User: A loop glutamate on this target, the ArdC-like ssDNA-binding domain-containing protein of Aliarcobacter butzleri, sits between the heavy and light chains of an antibody Fv. How is it held?

Target sequence: MANVVELYLEAVEETVKGISVKGVNKPINGESSREYKGLNSLILFNAIAQNKFDSNKFYSQASLNSEESAYEIKSGEKGIMLFSSKLVETGEVRTKKNSTETYRVQERKLSYYYVFNENQIQLRKGNVA

Starting Fv, numbered sequentially along each chain: VH: EVQLQQSGPELVKPGASVKVSCKASGYTFTNGTMYWVKQNHGESLEWIAYIYTEDDEIFYNQKFQGKATVTLDKSSSTAFMHLNSLTSEDSAVYYCARLYRGRAFWGQGTLVTVSA VL: QAVVTQESALTTSPGETVTLTCRSSTGAANPEHRFNWVQEKPDHLFSGLIGVRGKRLPGVPARFSGSLTGDKAVLTITGAQTEDEAIYFCALKNGGNRVFGGGTKLTVL

Backbone model:
């Protein structure tokens, strides 16, 4: 079972091998319009080139699986693995130095998730499930 | 039975911060979409943020960028919203809401009053 | 940015059919636009009625229905009840953007 750190290092190696960034619109999250940064941006540039996508918009699997999504993933399409460093609550509560005030402890966790290009998705049929 | 229980009302001075909690019970916290909504004076609603709890992807309304910060504690099925640098314009009722398996659930609201 | 417009107030009587409308400033029913309806009863009691797919949510009385007609979303209450006196909000989902309408206060006399 590969852990997230191993998957991250593999993605770095594959991205370094395949870097080519020429006159291509920067990849964005299609829902938020925010640009992807760092390794994720490079992964998606490579994905656009390799798959000949004509869109720079990507949608997360979680967003596409949500009940509110107007879109669904086309049959047979594979997601592109991206990485996230997110602040999460640990559940631990500590007392501030020299105080009776408490705070909840947070930590950064590295995780992975999947996205799909706009070319890999389609509008869901009607308002009926 | 699904319930969203929010923390109690807050009365604070300008410049302070508050943290509103929203505890979910009765369903798996890892699936669905969670929302934070502001109800302004005059009954209008504005969304603040939403979270896909499957992968903790968080989306903020641009108006609330820098004002609100949302975090999750999945072990306790609790979402938190931190509001910083409060002004009188932040006085409102704040709701968490969840869409899960076709059902929409709303918290009872948390009144935040910012008073000099 | 989109603006969602609703009637500010409507009055009906028990047993009457009433329609509430919701219109987006960005135009007619775009296949990417999703509307949903939420009810606020006194003391900030919010309940979802119609989901973004246009379907009545589980547990919602059958008298409530949602539709798209031309350039607007419509909430219909067939045979209004006195307990339906509430504020009804329409919300538009357009990609990652969500906008609430101003709400329609429905009075049932």
């Amino acid at each position: 079972m590969a852990n997230v750190v191993e998957l991250y290092l593999e993605a770095v190696e594959e991205t370094v091998k395949g870097i080519s960034v020429k006159g291509v619109n920067k990849p964005i999250n299609g829902e938020s319009s925010r640009e992807y940064k760092g390794l994720n941006s490079l992964i998606l540039f490579n994905a656009i080139a390799q798959n000949k996508f004509d869109s720079n918009k990507f949608y997360s699997q979680a967003s596409l699986n949500s009940e509110e999504s107007a879109y669904e993933i086309k049959s047979g399409e594979k997601g592109i693995m991206l990485f996230s460093s997110k602040l999460v609550e640990t559940g631990e509560v500590r007392t501030k130095k020299n105080s009776t005030e408490t705070y909840r402890v947070q930590e950064r966790k590295l995780s992975y998730y999947y996205v799909f290009n706009e070319n890999q998705i389609q509008l869901r049929k009607g308002n009926v499930a | 039975e699904v319930q969203l229980q929010q923390s109690g009302p807050e009365l604070v001075k300008p410049g302070a911060s508050v943290k509103v909690s929203c505890k979910a019970s009765g369903y798996t916290f890892t699936n669905g979409t969670m929302y934070w909504v502001k109800q302004n004076h005059g009954e209008s609603l504005e969304w603040i943020a939403y979270i896909y709890t499957e992968d903790d992807e968080i989306f903020y309304n641009q108006k609330f960028q820098g004002k609100a910060t949302v975090t999750l504690d999945k072990s306790s099925s609790t979402a938190f919203m931190h509001l910083n640098s409060l002004t009188s314009e932040d006085s409102a009722v704040y709701y968490c809401a969840r869409l899960y398996r076709g059902r929409a659930f709303w918290g009872q609201g948390t009144l935040v009053t910012v008073s000099a | 940015q989109a603006v969602v417009t609703q009637e500010s107030a409507l009055t009906t009587s028990p047993g009457e059919t009433v329609t509430l409308t919701c219109r987006s400033s960005t135009g007619a029913a775009n296949p990417e636009h999703r509307f949903n309806w939420v009810q606020e009863k006194p003391d900030h009691l919010f309940s979802g009625l119609i989901g973004v797919r246009g379907k009545r949510l589980p547990g919602v009385p059958a008298r409530f229905s949602g539709s798209l007609t031309g350039d607007k979303a419509v909430l219909t209450i067939t045979g209004a009840q006195t307990e339906d006196e509430a504020i009804y909000f329409c919300a538009l989902k357009n990609g990652g953007n969500r906008v609430f309408g101003g709400g329609t206060k429905l009075t049932v006399l």

Advisor: The structures and binding effects here are all computed, not measured, and may be mistaken. That glutamate, target E68, forms a salt bridge with light-chain R98 and a hydrogen bond with heavy-chain Y35. Another, target E31, hydrogen-bonds to heavy-chain Y50 and Y52.

User: What comes of heavy-chain D56->Q in CDR-H2 with G102->N in CDR-H3?

Advisor: The pair is predicted to improve binding and becomes the running best. D56 hydrogen-bonds through its backbone to target K86, whereas Q56 only grazes target K86 and V88. N102 keeps the glycine's backbone bond to target E67. These contacts do not explain the gain, and neither swap can be credited alone.

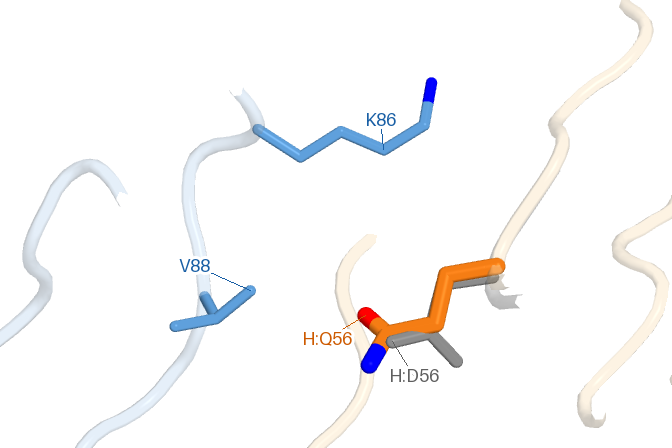
Heavy-chain D56->Q, with the old side chain gray, the new one orange, and target K86 and V88 blue. Dashes in these pictures mark polar contacts in a single prediction; some don't hold up in repeat predictions, and the text doesn't count them.

User: What about heavy-chain F59->Y in CDR-H2 with R101->Y in CDR-H3?

Advisor: This variant is a far poorer predicted binder. F59 rests against target E31 and S32, while R101 brushes target E67. The variant cannot be placed reliably on the target, so its new contacts are unknown.

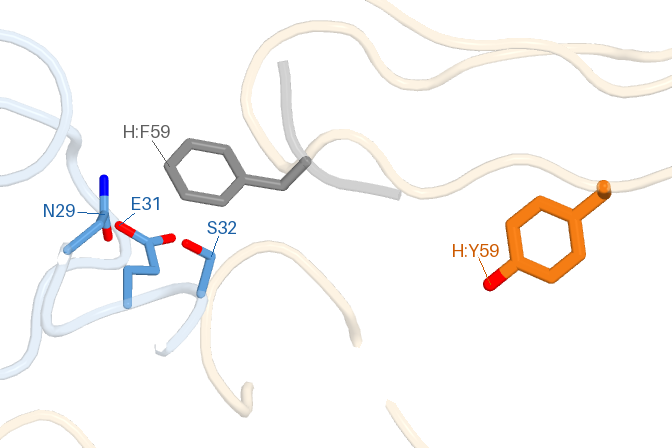
Heavy-chain F59->Y, overlaid on the earlier pose, with target N29, E31 and S32.

User: And heavy-chain Y35->I in CDR-H1 with light-chain G96->Q in CDR-L3?

Advisor: The modelled interface deteriorates sharply, leaving no dependable pose. Isoleucine lacks the hydroxyl that Y35 offers target E68, and glutamine adds bulk where G96 bonds backbone to backbone with target E31. Either could be responsible.

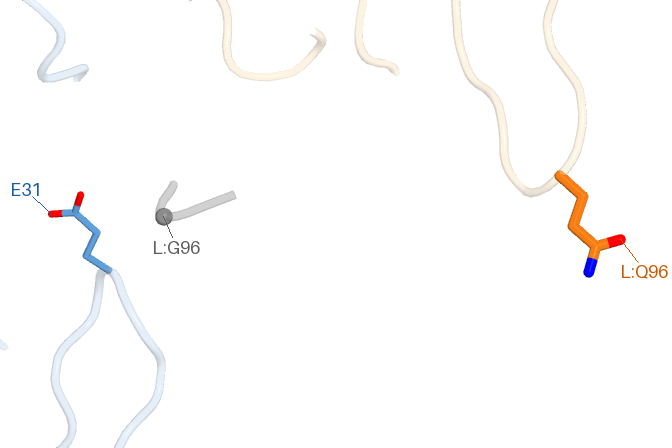
Light-chain G96->Q, overlaid on the earlier pose, with target E31.

User: How do heavy-chain Y52->N and D55->E, both in CDR-H2, fare?

Advisor: They are predicted to impair binding severely. Y52 hydrogen-bonds to target E31 and S63 and also lies against A62 and S66, while D55 leans on target A62. The variant's position is uncertain, but asparagine probably cannot cover the ring's surface, and the longer E55 may contribute.

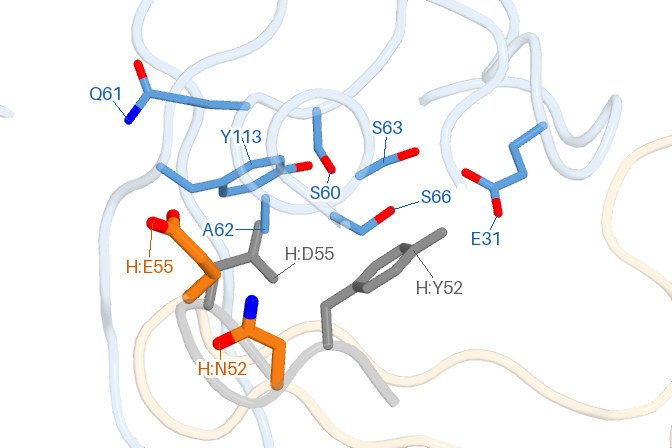
Heavy-chain Y52->N and D55->E, overlaid on the earlier pose, with target E31, A62, S63 and S66.

User: What does heavy-chain N31->E in CDR-H1 do?

Advisor: Predicted binding is essentially unchanged, so the swap is not kept. Neither residue has a lasting contact with the target, which probably explains why the added charge matters little.

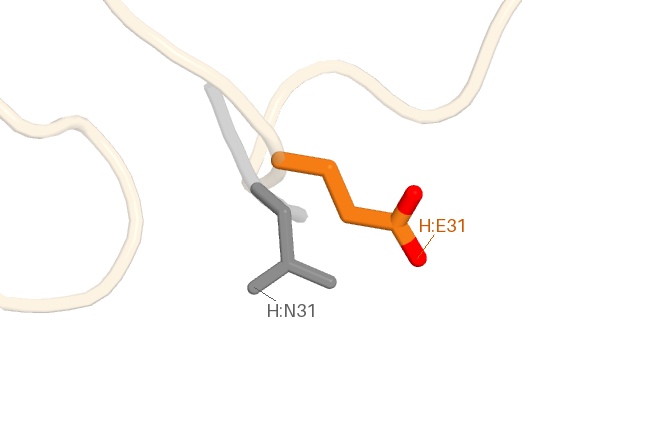
Heavy-chain N31->E, with no target residue near enough to draw.

User: And heavy-chain Y52->R with E54->G in CDR-H2?

Advisor: Together they are predicted to diminish binding greatly, and no trustworthy pose emerges. Arginine might seem a match for target E31, but it lacks the ring that Y52 lays across that patch. Glycine also removes the side chain that E54 sets against target A62, so the cause may be shared.

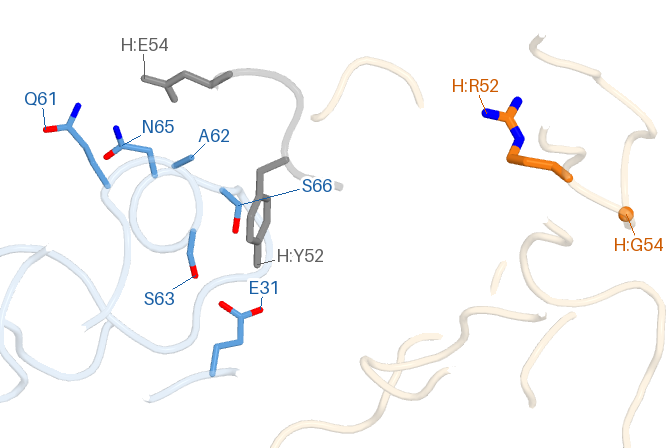
Heavy-chain Y52->R and E54->G, overlaid on the earlier pose, with target E31, A62, S63 and S66.

User: What about light-chain G54->N in CDR-L2?

Advisor: The modelled interface holds about level, and the running best stays. Glycine just reaches target A129, and asparagine finds no steady partner. Elsewhere, heavy-chain Q65 loses its hydrogen bond to target R34, apparently at little cost.

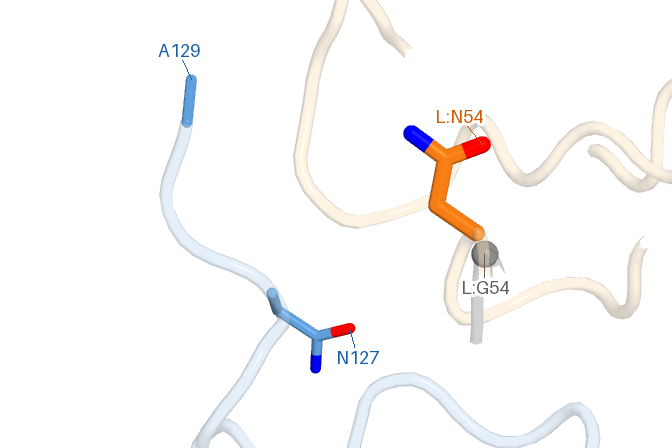
Light-chain G54->N with target N127 and A129.

User: How does heavy-chain F59->L fare?

Advisor: It is a much poorer predicted binder. Its placement is too uncertain to compare with the fit of F59 against target E31 and S32, but this swap alone suffices for the loss. Leucine is hydrophobic too, so the flat ring probably matters. The earlier tyrosine variant hints that even an added hydroxyl is unwelcome, though it carries another swap.

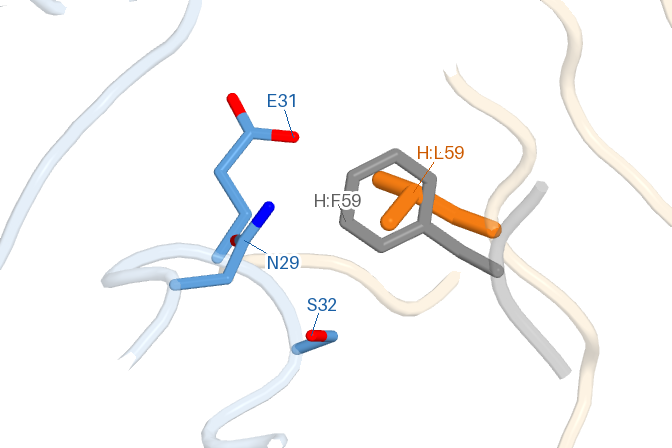
Heavy-chain F59->L with target N29, E31 and S32.

User: And light-chain G96->N?

Advisor: Predicted binding stays about the same, and glycine is retained. Asparagine preserves the backbone bond with target E31 and adds packing against E31 and S32, while heavy-chain Q65 loses its bond to target R34. A side chain can fit here, but extra contact need not bring a gain.

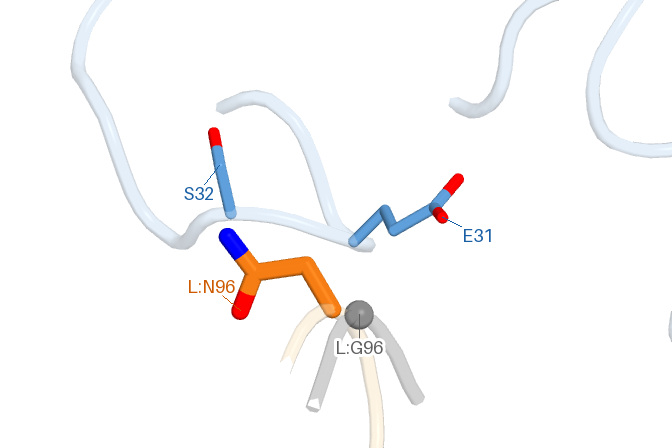
Light-chain G96->N with target E31 and S32.

User: What comes of heavy-chain E57->D in CDR-H2 with light-chain G95->A in CDR-L3?

Advisor: The modelled interface deteriorates. E57 hydrogen-bonds to target N29 and S60, whereas D57 only skims target N29, R34 and K86. Light-chain position 95 grazes target E31 either way, and heavy-chain Y35 gains packing against target E68. Aspartate's shorter reach is the likelier cause, though it is not isolated.

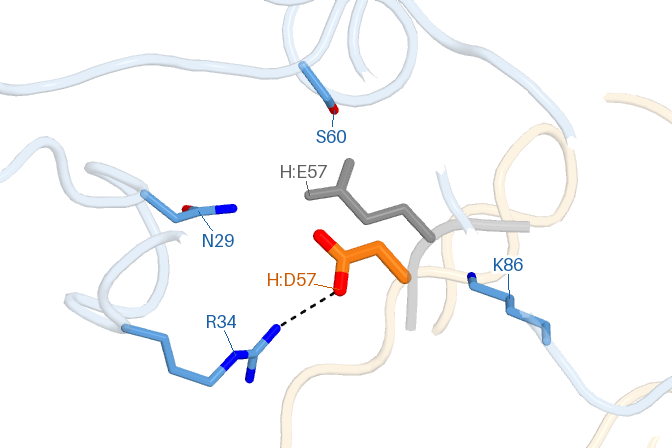
Heavy-chain E57->D with target N29, R34, S60 and K86.

User: What does heavy-chain D55->N do?

Advisor: It is predicted to boost binding greatly, and this variant becomes the running best. D55 rests on target A62, while N55 only lightly meets target S60, A62 and Y113. Elsewhere, light-chain R53 trades a hydrogen bond to the backbone of target E67 for one to that of K125. The local contacts do not account for so large a gain. One possibility is that shedding a charge helps an acidic loop approach a site bearing its own glutamates.

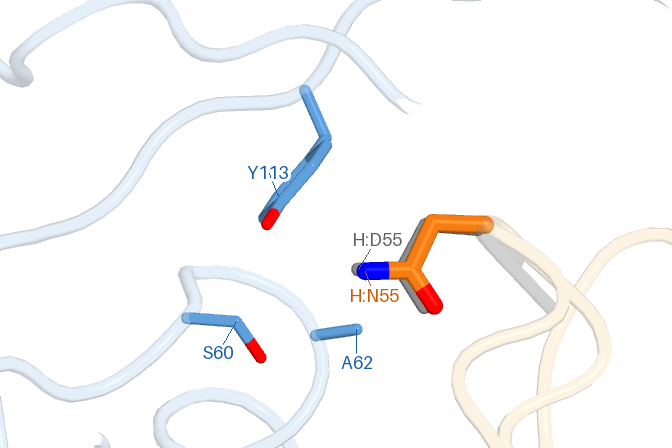
Heavy-chain D55->N with target S60, A62 and Y113.

User: How about light-chain E32->R in CDR-L1 with G95->K in CDR-L3?

Advisor: This pair is predicted to impair binding. E32 hydrogen-bonds to target Y71 and lies against it, but R32 has no stable contact. K95, like glycine, merely brushes target E31. Light-chain K93 gains a salt bridge with target E68, while light-chain R53 loses its packing against target R124 and its bond to K125.

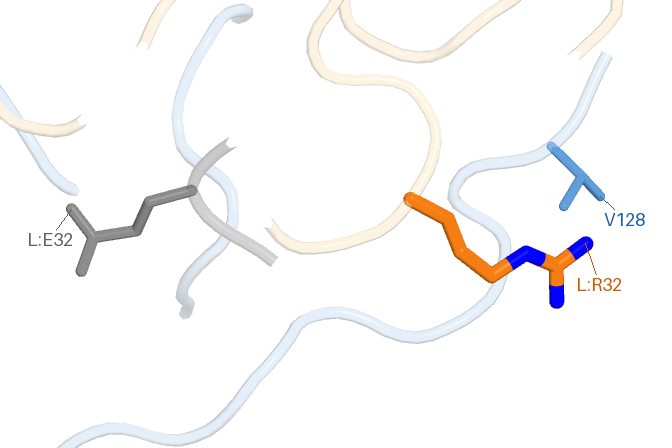
Light-chain E32->R with target V128, the old binder overlaid on the new pose.

User: And heavy-chain Q56->E with light-chain R34->T in CDR-L1?

Advisor: The result is a comparable predicted binder, and neither swap is carried forward. E56 turns a glancing contact with target K86 into packing and a salt bridge. However, T34 gives up the arginine's contact with target A70, and heavy-chain framework residues K19 and T71 lose their hold on target E89. Gains and losses may cancel.

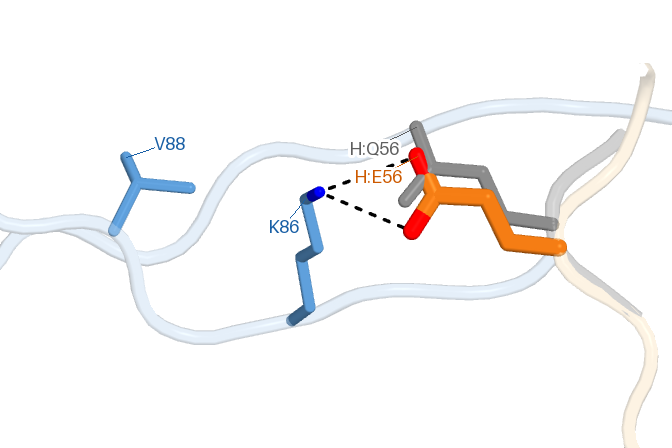
Heavy-chain Q56->E with target K86 and V88.

User: What does light-chain E32->R do alone?

Advisor: It is predicted to diminish binding. The glutamate's hydrogen bond and packing with target Y71 give way to faint contacts with target A70, Y71 and L123. Arginine may fit this spot less well, or its charge may suit it poorly, given target R124 and K125.

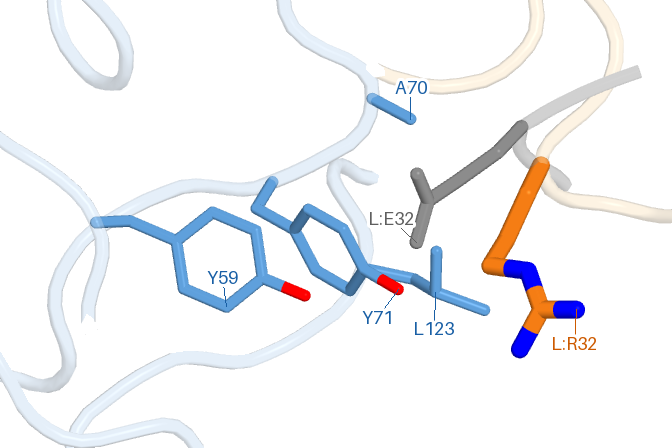
Light-chain E32->R with target Y59, A70, Y71 and L123.

User: And heavy-chain Y100->H in CDR-H3 together with light-chain E32->R?

Advisor: The variant is a poorer predicted binder than the running best. H100, like tyrosine, only grazes target E67. Heavy-chain Y35 gains packing against target E68, and light-chain R53 loses its bond to target K125. Here R32 does hydrogen-bond to target Y71, but without the glutamate's packing, suggesting that the bond alone is not enough.

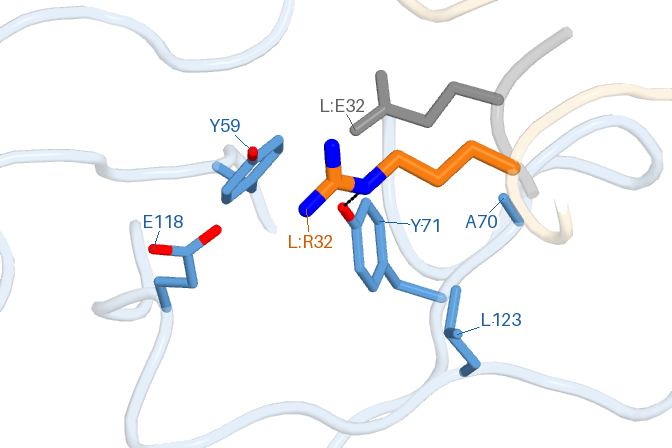
Light-chain E32->R with target Y59, A70, Y71, E118 and L123.

User: Which design comes out best, and what does this target want?

Advisor: The best carries heavy-chain D55->N, D56->Q and G102->N. It is a far better predicted binder than the start, with moderate confidence in its modelled interface.

Its sequence: VH: EVQLQQSGPELVKPGASVKVSCKASGYTFTNGTMYWVKQNHGESLEWIAYIYTENQEIFYNQKFQGKATVTLDKSSSTAFMHLNSLTSEDSAVYYCARLYRNRAFWGQGTLVTVSA VL: QAVVTQESALTTSPGETVTLTCRSSTGAANPEHRFNWVQEKPDHLFSGLIGVRGKRLPGVPARFSGSLTGDKAVLTITGAQTEDEAIYFCALKNGGNRVFGGGTKLTVL

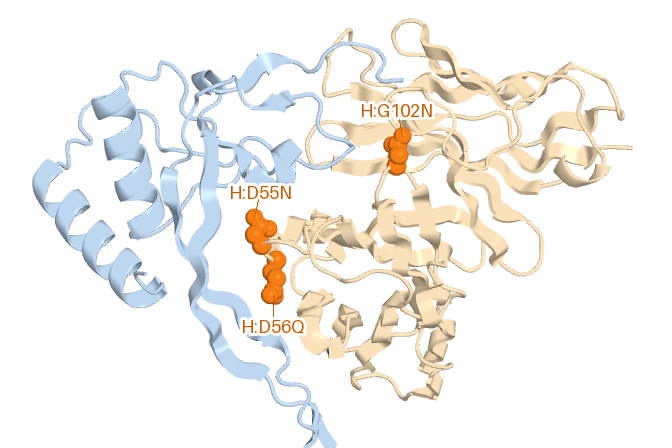
The whole final complex, with the target pale blue, the binder pale orange, and side chains that differ from the start as orange spheres.

The predictions favor aromatic rings around target E31: heavy-chain Y50 and Y52 for hydrogen bonds, with Y52 and F59 for packing. Target E68 is held by the hydroxyl of heavy-chain Y35 and the positive charge of light-chain R98, while the CDR-H3 backbone meets target E67 and the heavy-chain framework meets target E89. Glutamate is favored at light-chain 32, against target Y71, and probably at heavy-chain 57, reaching target N29 and S60. The clearest predicted gain comes from neutral asparagine in place of aspartate at heavy-chain 55.

The predictions disfavor leucine at heavy-chain 59 and arginine at light-chain 32. They also argue against replacing heavy-chain Y35 or Y52, or shortening heavy-chain E57, though that evidence comes only from paired swaps.